# Fitting a minibinder to a sheet and its neighboring loop

How can one small protein cover exposed greasy side chains while also satisfying the charges and backbone groups around them? That was the problem posed by this target, a peptidase inhibitor family I36 protein from Actinomycetes. Its site combined strands bearing tyrosine, leucine and arginine with a loop in which leucine and tryptophan lay between acidic residues.

The target sequence: MNLRKTAGVLVLSAAALTATVATASPSWAAEAAPQACGLGANVPNSNLDGTGSRSGCANNVTLTVRVYKEVSLAWDELVGQTSRTNFGNGSLTADGGCAGRGSYYTYVLSSTGNDYSSGRVTRC

The starting minibinder, 88 residues long: QNPFDDPYPISEGNLRDDQRLLRRVRRDPGVSAEGKALIDKMLQILQIMLEIKANKDQMSFAEEQRLMREHMDEFQRYLREFKRVEAQ

A model of the two together, with the target as the first chain:
């Protein structure tokens, strides 16, 4: 990580901060652009609704959001799912259902193969 | 087969919980030596599955899903044999 090479001249000099820097964006702002396109997921709420999100992406995909219940020694159990074709950016919520007390999570999958999982939460 | 339609997920948390469970079972003095050997094989498979997930950036999503399925199928075969051996 190049965090130790932060920009830039530490304009910590007193009053010079207000006027010294040309208004150009620092290089870290350009470097941050690659993080604009991404997936997110919220843990399922008390109704087991899981919300996935896609932000900052230039293309459209099929976005799939699923709610899973963890199952010991087996695949996790699907308890809710929704998909949208031609999805750009925004949020998509899958209505899950209670399959007994346990750990649940939200999973988000793009047709490009990118995916993301939320943390897990005890429900039911 | 379309991997986007096949919901073959197992979370990292579940995999680690399964390892802990199997380690507890392995310590039970009622488990036979053959049963312990089967648990060791299952623990190895779970570790491989964790490594597949940790290295997903080095493979396609379809390849990741294929590998996870193959290892889960093998895990399930050992689990069935363990249940048979210990069902005395």
């Amino acid at each position: 990580m190049n965090l130790r090479k932060t920009a830039g001249v530490l304009v910590l000099s007193a009053a010079a901060l207000t006027a010294t820097v040309a208004t150009a964006s620092p290089s870290w702002a350009a470097e941050a652009a690659p993080q604009a396109c991404g997936l997110g997921a919220n843990v399922p709420n008390s109704n087991l609704d899981g919300t996935g999100s896609r932000s900052g992406c230039a293309n459209n995909v099929t976005l799939t959001v699923r709610v899973y219940k963890e199952v010991s020694l087996a695949w996790d159990e699907l308890v809710g799912q929704t998909s949208r074709t031609n999805f750009g950016n925004g949020s998509l919520t899958a209505d899950g259902g209670c399959a007994g007390r346990g750990s649940y999570y939200t999973y988000v999958l793009s047709s490009t193969g990118n995916d993301y999982s939320s943390g897990r939460v005890t429900r039911c | 087969q379309n991997p986007f339609d096949d919901p073959y997920p197992i979370s990292e948390g579940n995999l680690r919980d399964d390892q802990r469970l199997l380690r507890r079972v392995r310590r039970d003095p009622g488990v036979s030596a053959e049963g312990k050997a089967l648990i060791d094989k299952m623990l190895q498979i779970l570790q491989i599955m964790l490594e597949i997930k940790a290295n997903k950036d080095q493979m396609s999503f379809a390849e990741e899903q294929r590998l996870m399925r193959e290892h889960m199928d093998e895990f399930q075969r050992y689990l069935r044999e363990f249940k048979r051996v210990e069902a005395q």

A script chose substitutions in the binder, and each trial was compared with the best design so far, called the reference. All structures and binding effects here were computed rather than measured, so however plausible, they remain predictions.

## The N-terminal loop and the first helix

The first trial combined Phe4Gln and Asn14Tyr. In the binder's N-terminal loop, Phe4 lay against target Leu109, Ser111 and Gly113, with a backbone hydrogen bond to Arg66. In the first helix, Asn14 touched target Glu70 and hydrogen-bonded to Asp76 and the Val71 backbone. The prediction placed the pair far below the reference. No reliable bound arrangement emerged, so lost nonpolar contact and disrupted hydrogen bonds were only possible explanations.

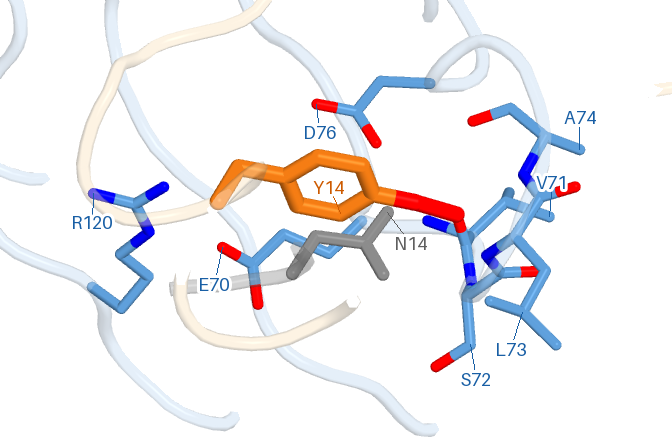
Asn14Tyr near target Glu70, Val71 and Asp76, with the old side chain in gray, the new one in orange and target residues in blue. The close-ups each come from a single predicted structure, whose polar contacts are dashed; the text goes by what most predictions agree on, which may be fewer bonds.

Phe4Tyr alone added a hydroxyl to the ring beside target Leu109. Predicted binding stayed about the same. The binder shifted, and the tyrosine kept target Arg66, Leu109 and Gly113 but lost Ser111, suggesting some latitude in how this patch was covered.

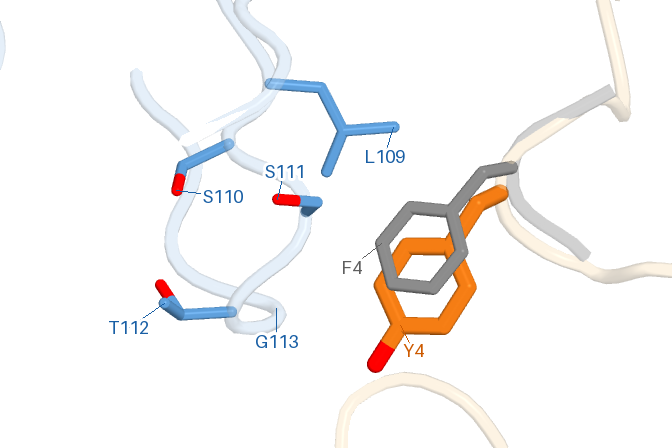
Phe4Tyr beside the target stretch from Leu109 to Gly113.

Asp5Ala trimmed a loop residue that only grazed target Arg66. With it in place, the binder was predicted to underperform the reference. The pose shifted, but alanine grazed the same arginine, so the contacts did not explain the loss.

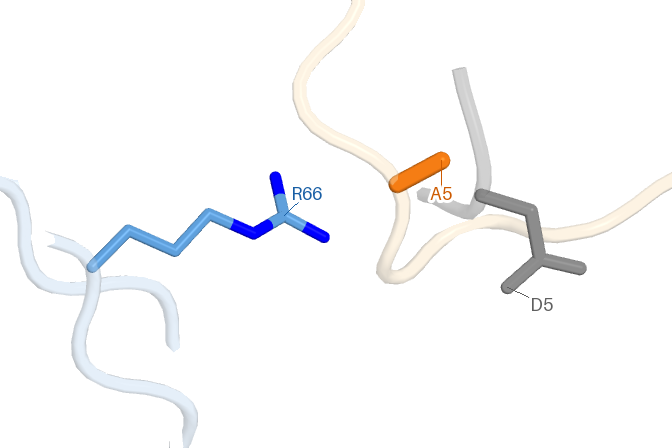
Asp5Ala near target Arg66, with the old binder laid onto the new pose.

Gly13Asp and Asp18Ser came together in the first helix. Gly13 had scarcely reached target Glu70 and Arg120, while Asp18 rested on target Ser72 and Leu73 and hydrogen-bonded to the latter's backbone. This mutant was expected to bind more avidly, and it became the reference.

In a shifted pose, Asp13 formed a salt bridge with target Arg120, despite the like charge of Glu70 nearby. Ser18 kept the bond to target Leu73, and binder Asn14 gained one to the target's Ala74 backbone. Reaching the arginine may have helped, as may removing a charge beside the leucine, but neither substitution was tested alone.

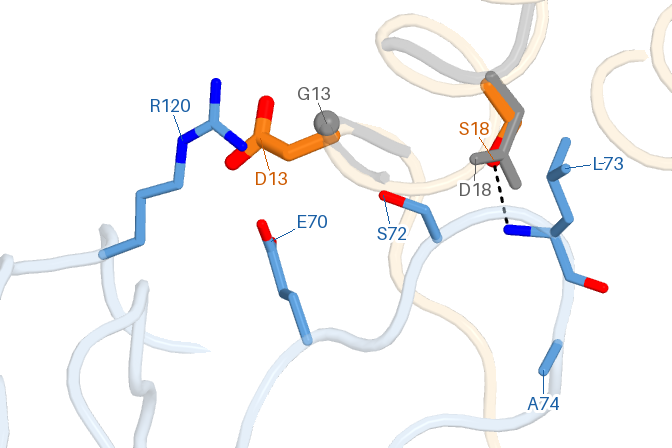
Gly13Asp and Asp18Ser with target Glu70, Ser72, Leu73, Ala74 and Arg120.

## The helices around target Leu73 and Trp75

Arg69Met and Met72Thr altered the third helix, where Arg69 brushed target Trp75 and Met72 lay against target Ala74 and Trp75. Modelling put this variant far below the reference and gave no dependable complex. Threonine is short, branched near the backbone and less suited to helices than methionine, so it may have covered the loop poorly, though the other substitution could also have contributed.

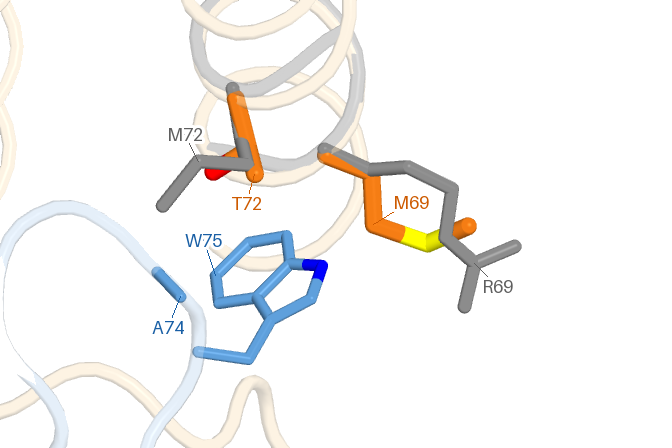
Arg69Met and Met72Thr near target Ala74 and Trp75, with the variant laid onto the earlier design's pose.

Next came Leu21Val and Met68Arg. Leu21 had pressed against target Leu73, and Met68 had lightly touched target Trp75. Predicted binding fell sharply. Val21 hardly reached the target leucine, binder Leu79 lost its contact with it, and Arg68 remained peripheral. A loosened hydrophobic cluster was a plausible cause, as was the new charge at position 68.

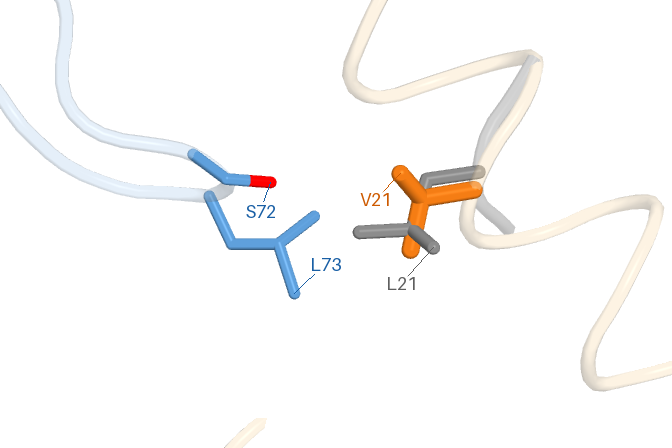
Leu21Val beside target Ser72 and Leu73.

Arg20Gln and Phe75Leu replaced a positive charge near target Arg120 and a ring resting on target Leu73. The resulting binder roughly matched the reference in the prediction. Gln20 made no lasting contact and Leu75 only skimmed the leucine, so reduced repulsion may have offset poorer packing.

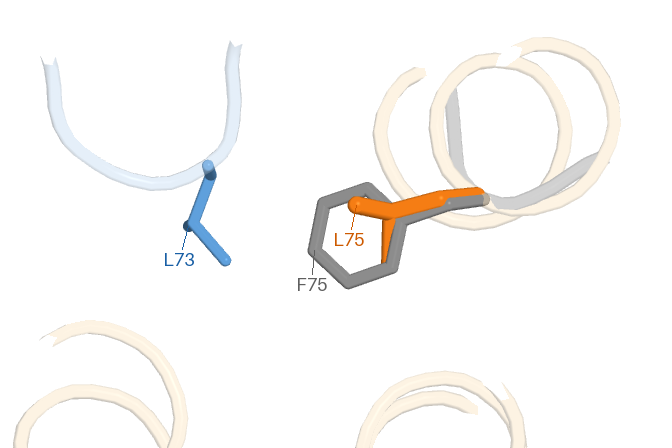
Phe75Leu next to target Leu73.

## Along the target's strands

Pro9His changed a loop residue that sat on target Tyr68 and shared a backbone-to-backbone hydrogen bond with target Asp76. The mutant was predicted to bind more tightly and became the reference, carrying Asp13 and Ser18 with it.

Histidine kept both contacts and also reached target Tyr105 and Tyr107. The backbones of binder Asp6 and Pro7 gained hydrogen bonds to target Arg66 and Tyr68, respectively, and binder Phe4 picked up target Ser110. The flat imidazole ring probably suited the tyrosine cluster, while removing proline's constraint may have let the loop settle closer.

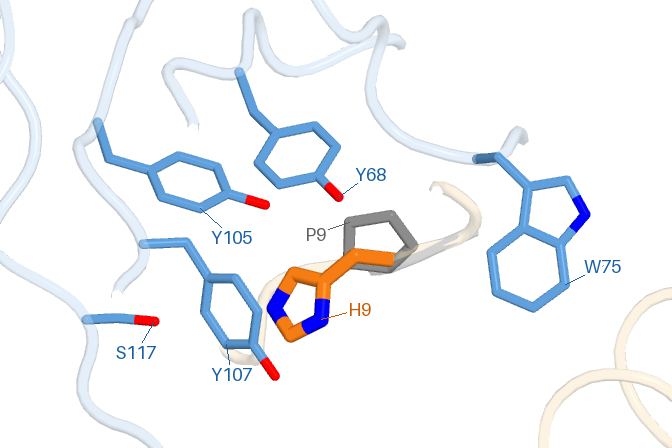
Pro9His among target Tyr68, Trp75, Tyr105 and Tyr107.

Phe4Leu and Leu79Met exchanged nonpolar residues facing the target's Leu109 patch and Leu73, respectively. The calculation placed them level with the reference. Leu4 retained target Arg66, Leu109 and Ser111, and Met79 still met target Leu73, suggesting that position 4 did not need a ring.

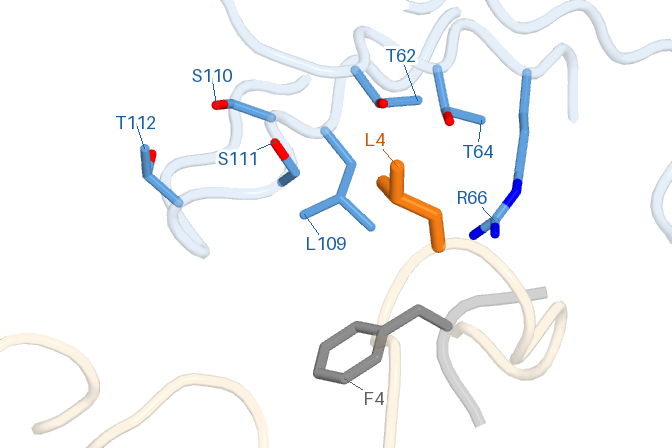
Phe4Leu with target Arg66, Leu109 and Ser111.

Asp5Asn neutralized the residue at the fringe of target Arg66. Computed binding held steady, and the contact remained marginal. Given the earlier alanine result, a small polar group may have mattered more than charge, perhaps by shaping the loop.

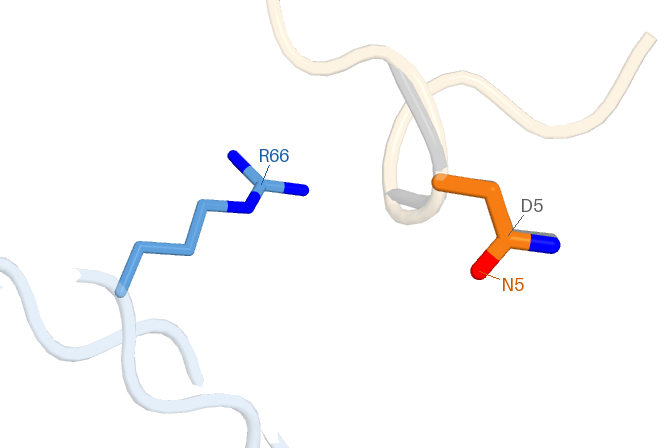
Asp5Asn near target Arg66.

## Around target Arg120, Arg66 and Leu73

Asp13Asn and Leu21Phe changed the salt-bridge partner of target Arg120 and a neighbor of target Leu73. With both in place, the modelled binder performed much like the reference. Asn13 still touched the arginine without a salt bridge, and Phe21 still met the leucine. The charge pair seemed dispensable, unless the larger ring compensated.

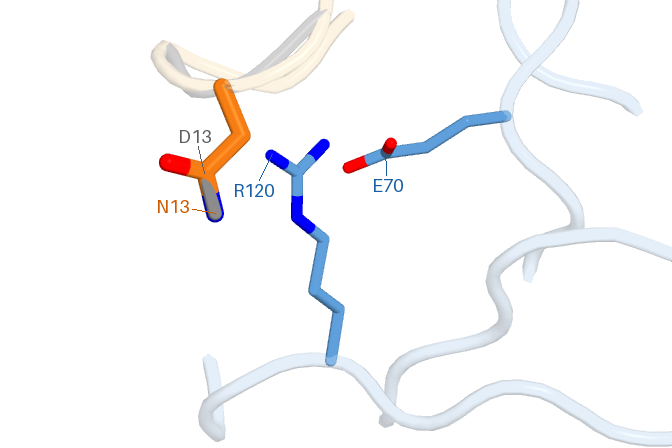
Asp13Asn with target Glu70 and Arg120.

Asp6Glu lengthened a loop residue whose backbone bonded to target Arg66. The mutant was expected to bind about as well as the reference. That bond survived, presumably because it did not involve the binder's side chain.

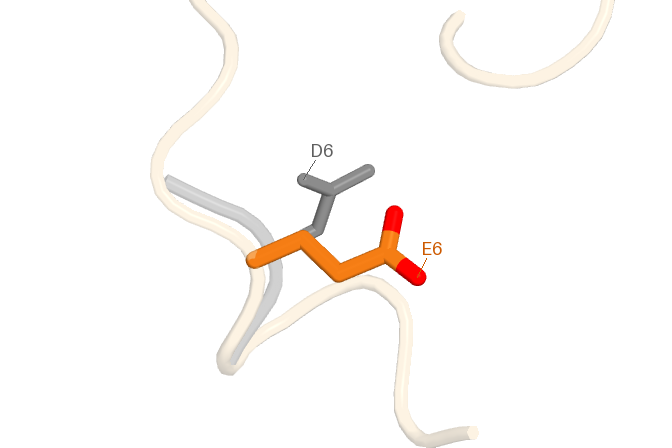
Asp6Glu, with no target residue close enough to be drawn.

Gln76Arg replaced a third-helix residue that hydrogen-bonded to the backbone of target Leu73. The prediction ranked it alongside the reference. Arginine found no stable partner on the target, implying that the original bond contributed little.

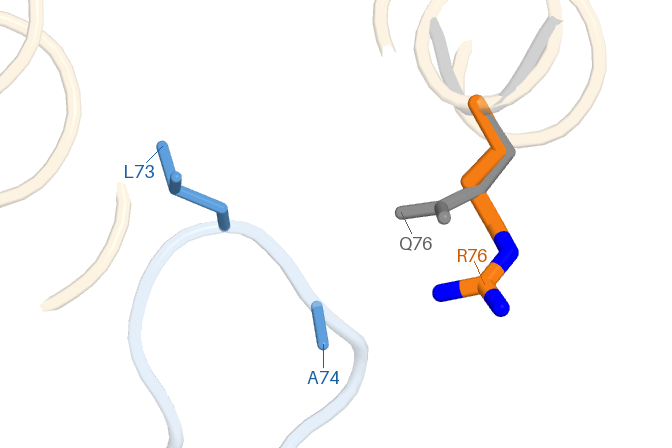
Gln76Arg near target Leu73 and Ala74.

## The binder's loop between target Trp75 and Leu109

Tyr8Gln removed an aromatic ring that lay against target Trp75. Predicted affinity was essentially unchanged. Glutamine also leaned on the tryptophan, so contact between two rings appeared unnecessary.

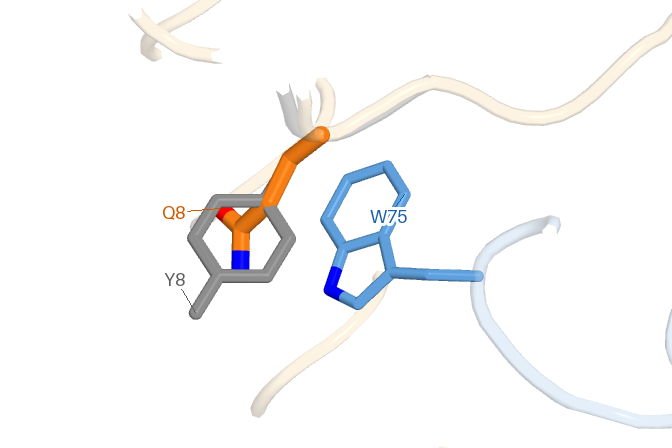
Tyr8Gln beside target Trp75.

Pro7Trp put a bulky indole where proline's backbone had bonded to target Tyr68. In the model, this binder matched the reference. Trp7 spread over target Arg66, Tyr107 and Leu109 and made its own backbone bond to the arginine, while binder Phe4 and Asp6 lost theirs. The gains and losses may have cancelled.

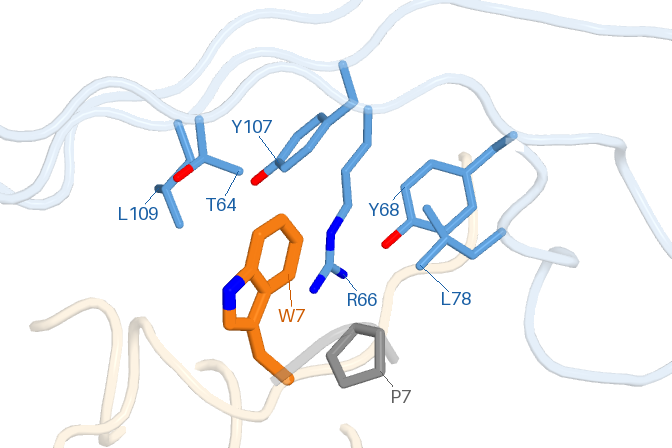
Pro7Trp among target Arg66, Tyr68, Tyr107 and Leu109.

Tyr8Leu offered target Trp75 an aliphatic neighbor in place of the ring. The mutant was predicted to bind much as the reference did. Leucine kept the contact, again suggesting a permissive position.

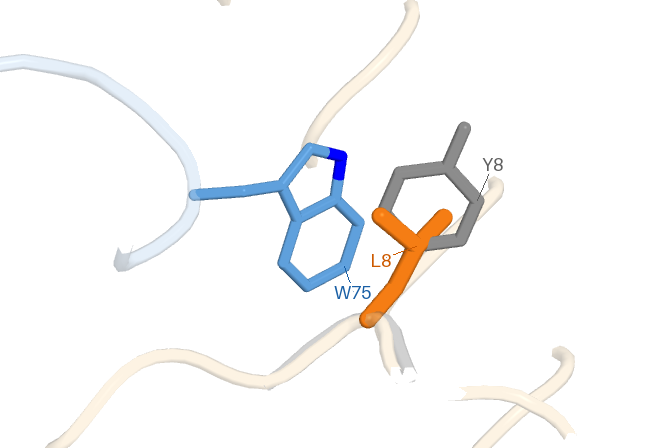
Tyr8Leu beside target Trp75.

## Loop and helix contacts across the site

Phe4Met and Leu21Arg changed residues resting on target Leu109 and Leu73, respectively. Modelling put the pair level with the reference. The pose shifted but both contacts persisted, and Arg21 added a hydrogen bond to target Ser72. Arginine's long hydrocarbon stem probably supplied the reach that valine had lacked.

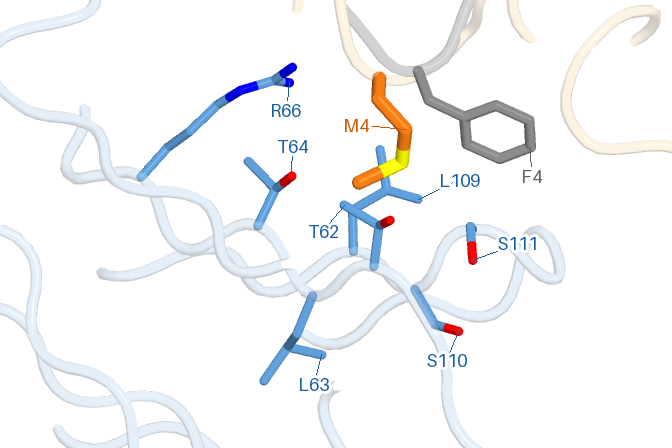
Phe4Met with target Arg66, Leu109 and Ser111.

Ile10Val and Phe75His altered a loop contact with target Trp75 and a helix contact with target Leu73. Computed binding stayed put. Both contacts remained, and His75 also hydrogen-bonded to the leucine's backbone, perhaps balancing the loss of nonpolar surface.

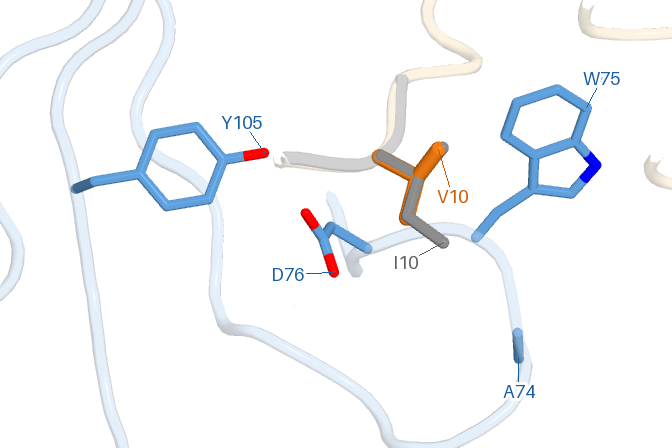
Ile10Val near target Ala74, Trp75, Asp76 and Tyr105.

Asp13Glu and Arg69Ala lengthened the acid paired with target Arg120 and shortened a side chain that by now rested on target Trp75. With these in place, the binder was predicted to equal the reference. Glu13 touched the arginine without a salt bridge, and Ala69 hardly reached the tryptophan, suggesting that neither original interaction was essential.

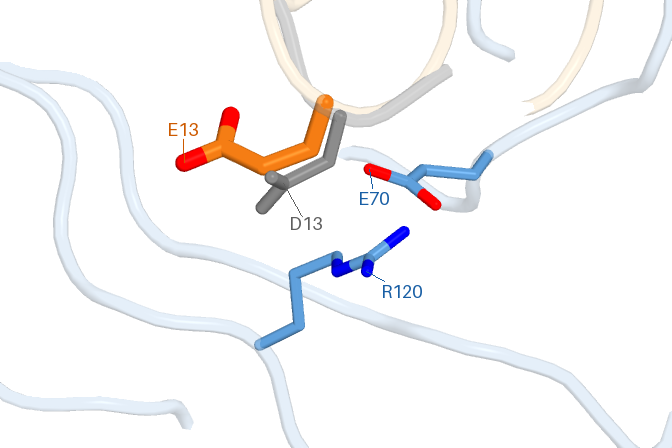
Asp13Glu with target Glu70 and Arg120.

## The whole interface

The best design carried Pro9His, Gly13Asp and Asp18Ser. It was predicted to bind far better than the starting design, with a confidently modelled interface.

Its sequence: QNPFDDPYHISEDNLRDSQRLLRRVRRDPGVSAEGKALIDKMLQILQIMLEIKANKDQMSFAEEQRLMREHMDEFQRYLREFKRVEAQ

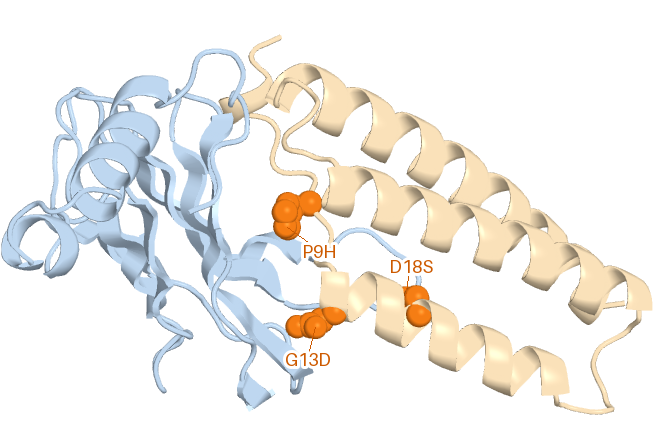
The final complex, with the target in pale blue, the binder in pale orange and the side chains that differ from the start as orange spheres.

The predictions favored a binder loop whose backbone hydrogen-bonded to target Arg66, Tyr68 and Asp76, with histidine at position 9 against the target's tyrosines. That histidine was the only gain traced to a single substitution. A sizeable, largely nonpolar side chain at binder position 4 suited target Leu109, while positions 6, 7, 8 and 10 accepted the replacements tried.

In the first helix, the favored design kept Asn14 bonded to the target loop and combined a polar residue at 13, reaching target Arg120, with serine at 18. Binder positions 21, 22, 75 and 79 surrounded target Leu73, with side-chain reach apparently more important than identity at 21, and binder Met72 covered target Ala74 and Trp75.

The predictions argued against alanine at binder position 5, and strongly against three pairs whose members were never tested separately: Phe4Gln with Asn14Tyr, Arg69Met with Met72Thr, and Leu21Val with Met68Arg. Overall, they favored keeping the target's exposed nonpolar side chains covered while preserving the hydrogen bonds around its Asp76.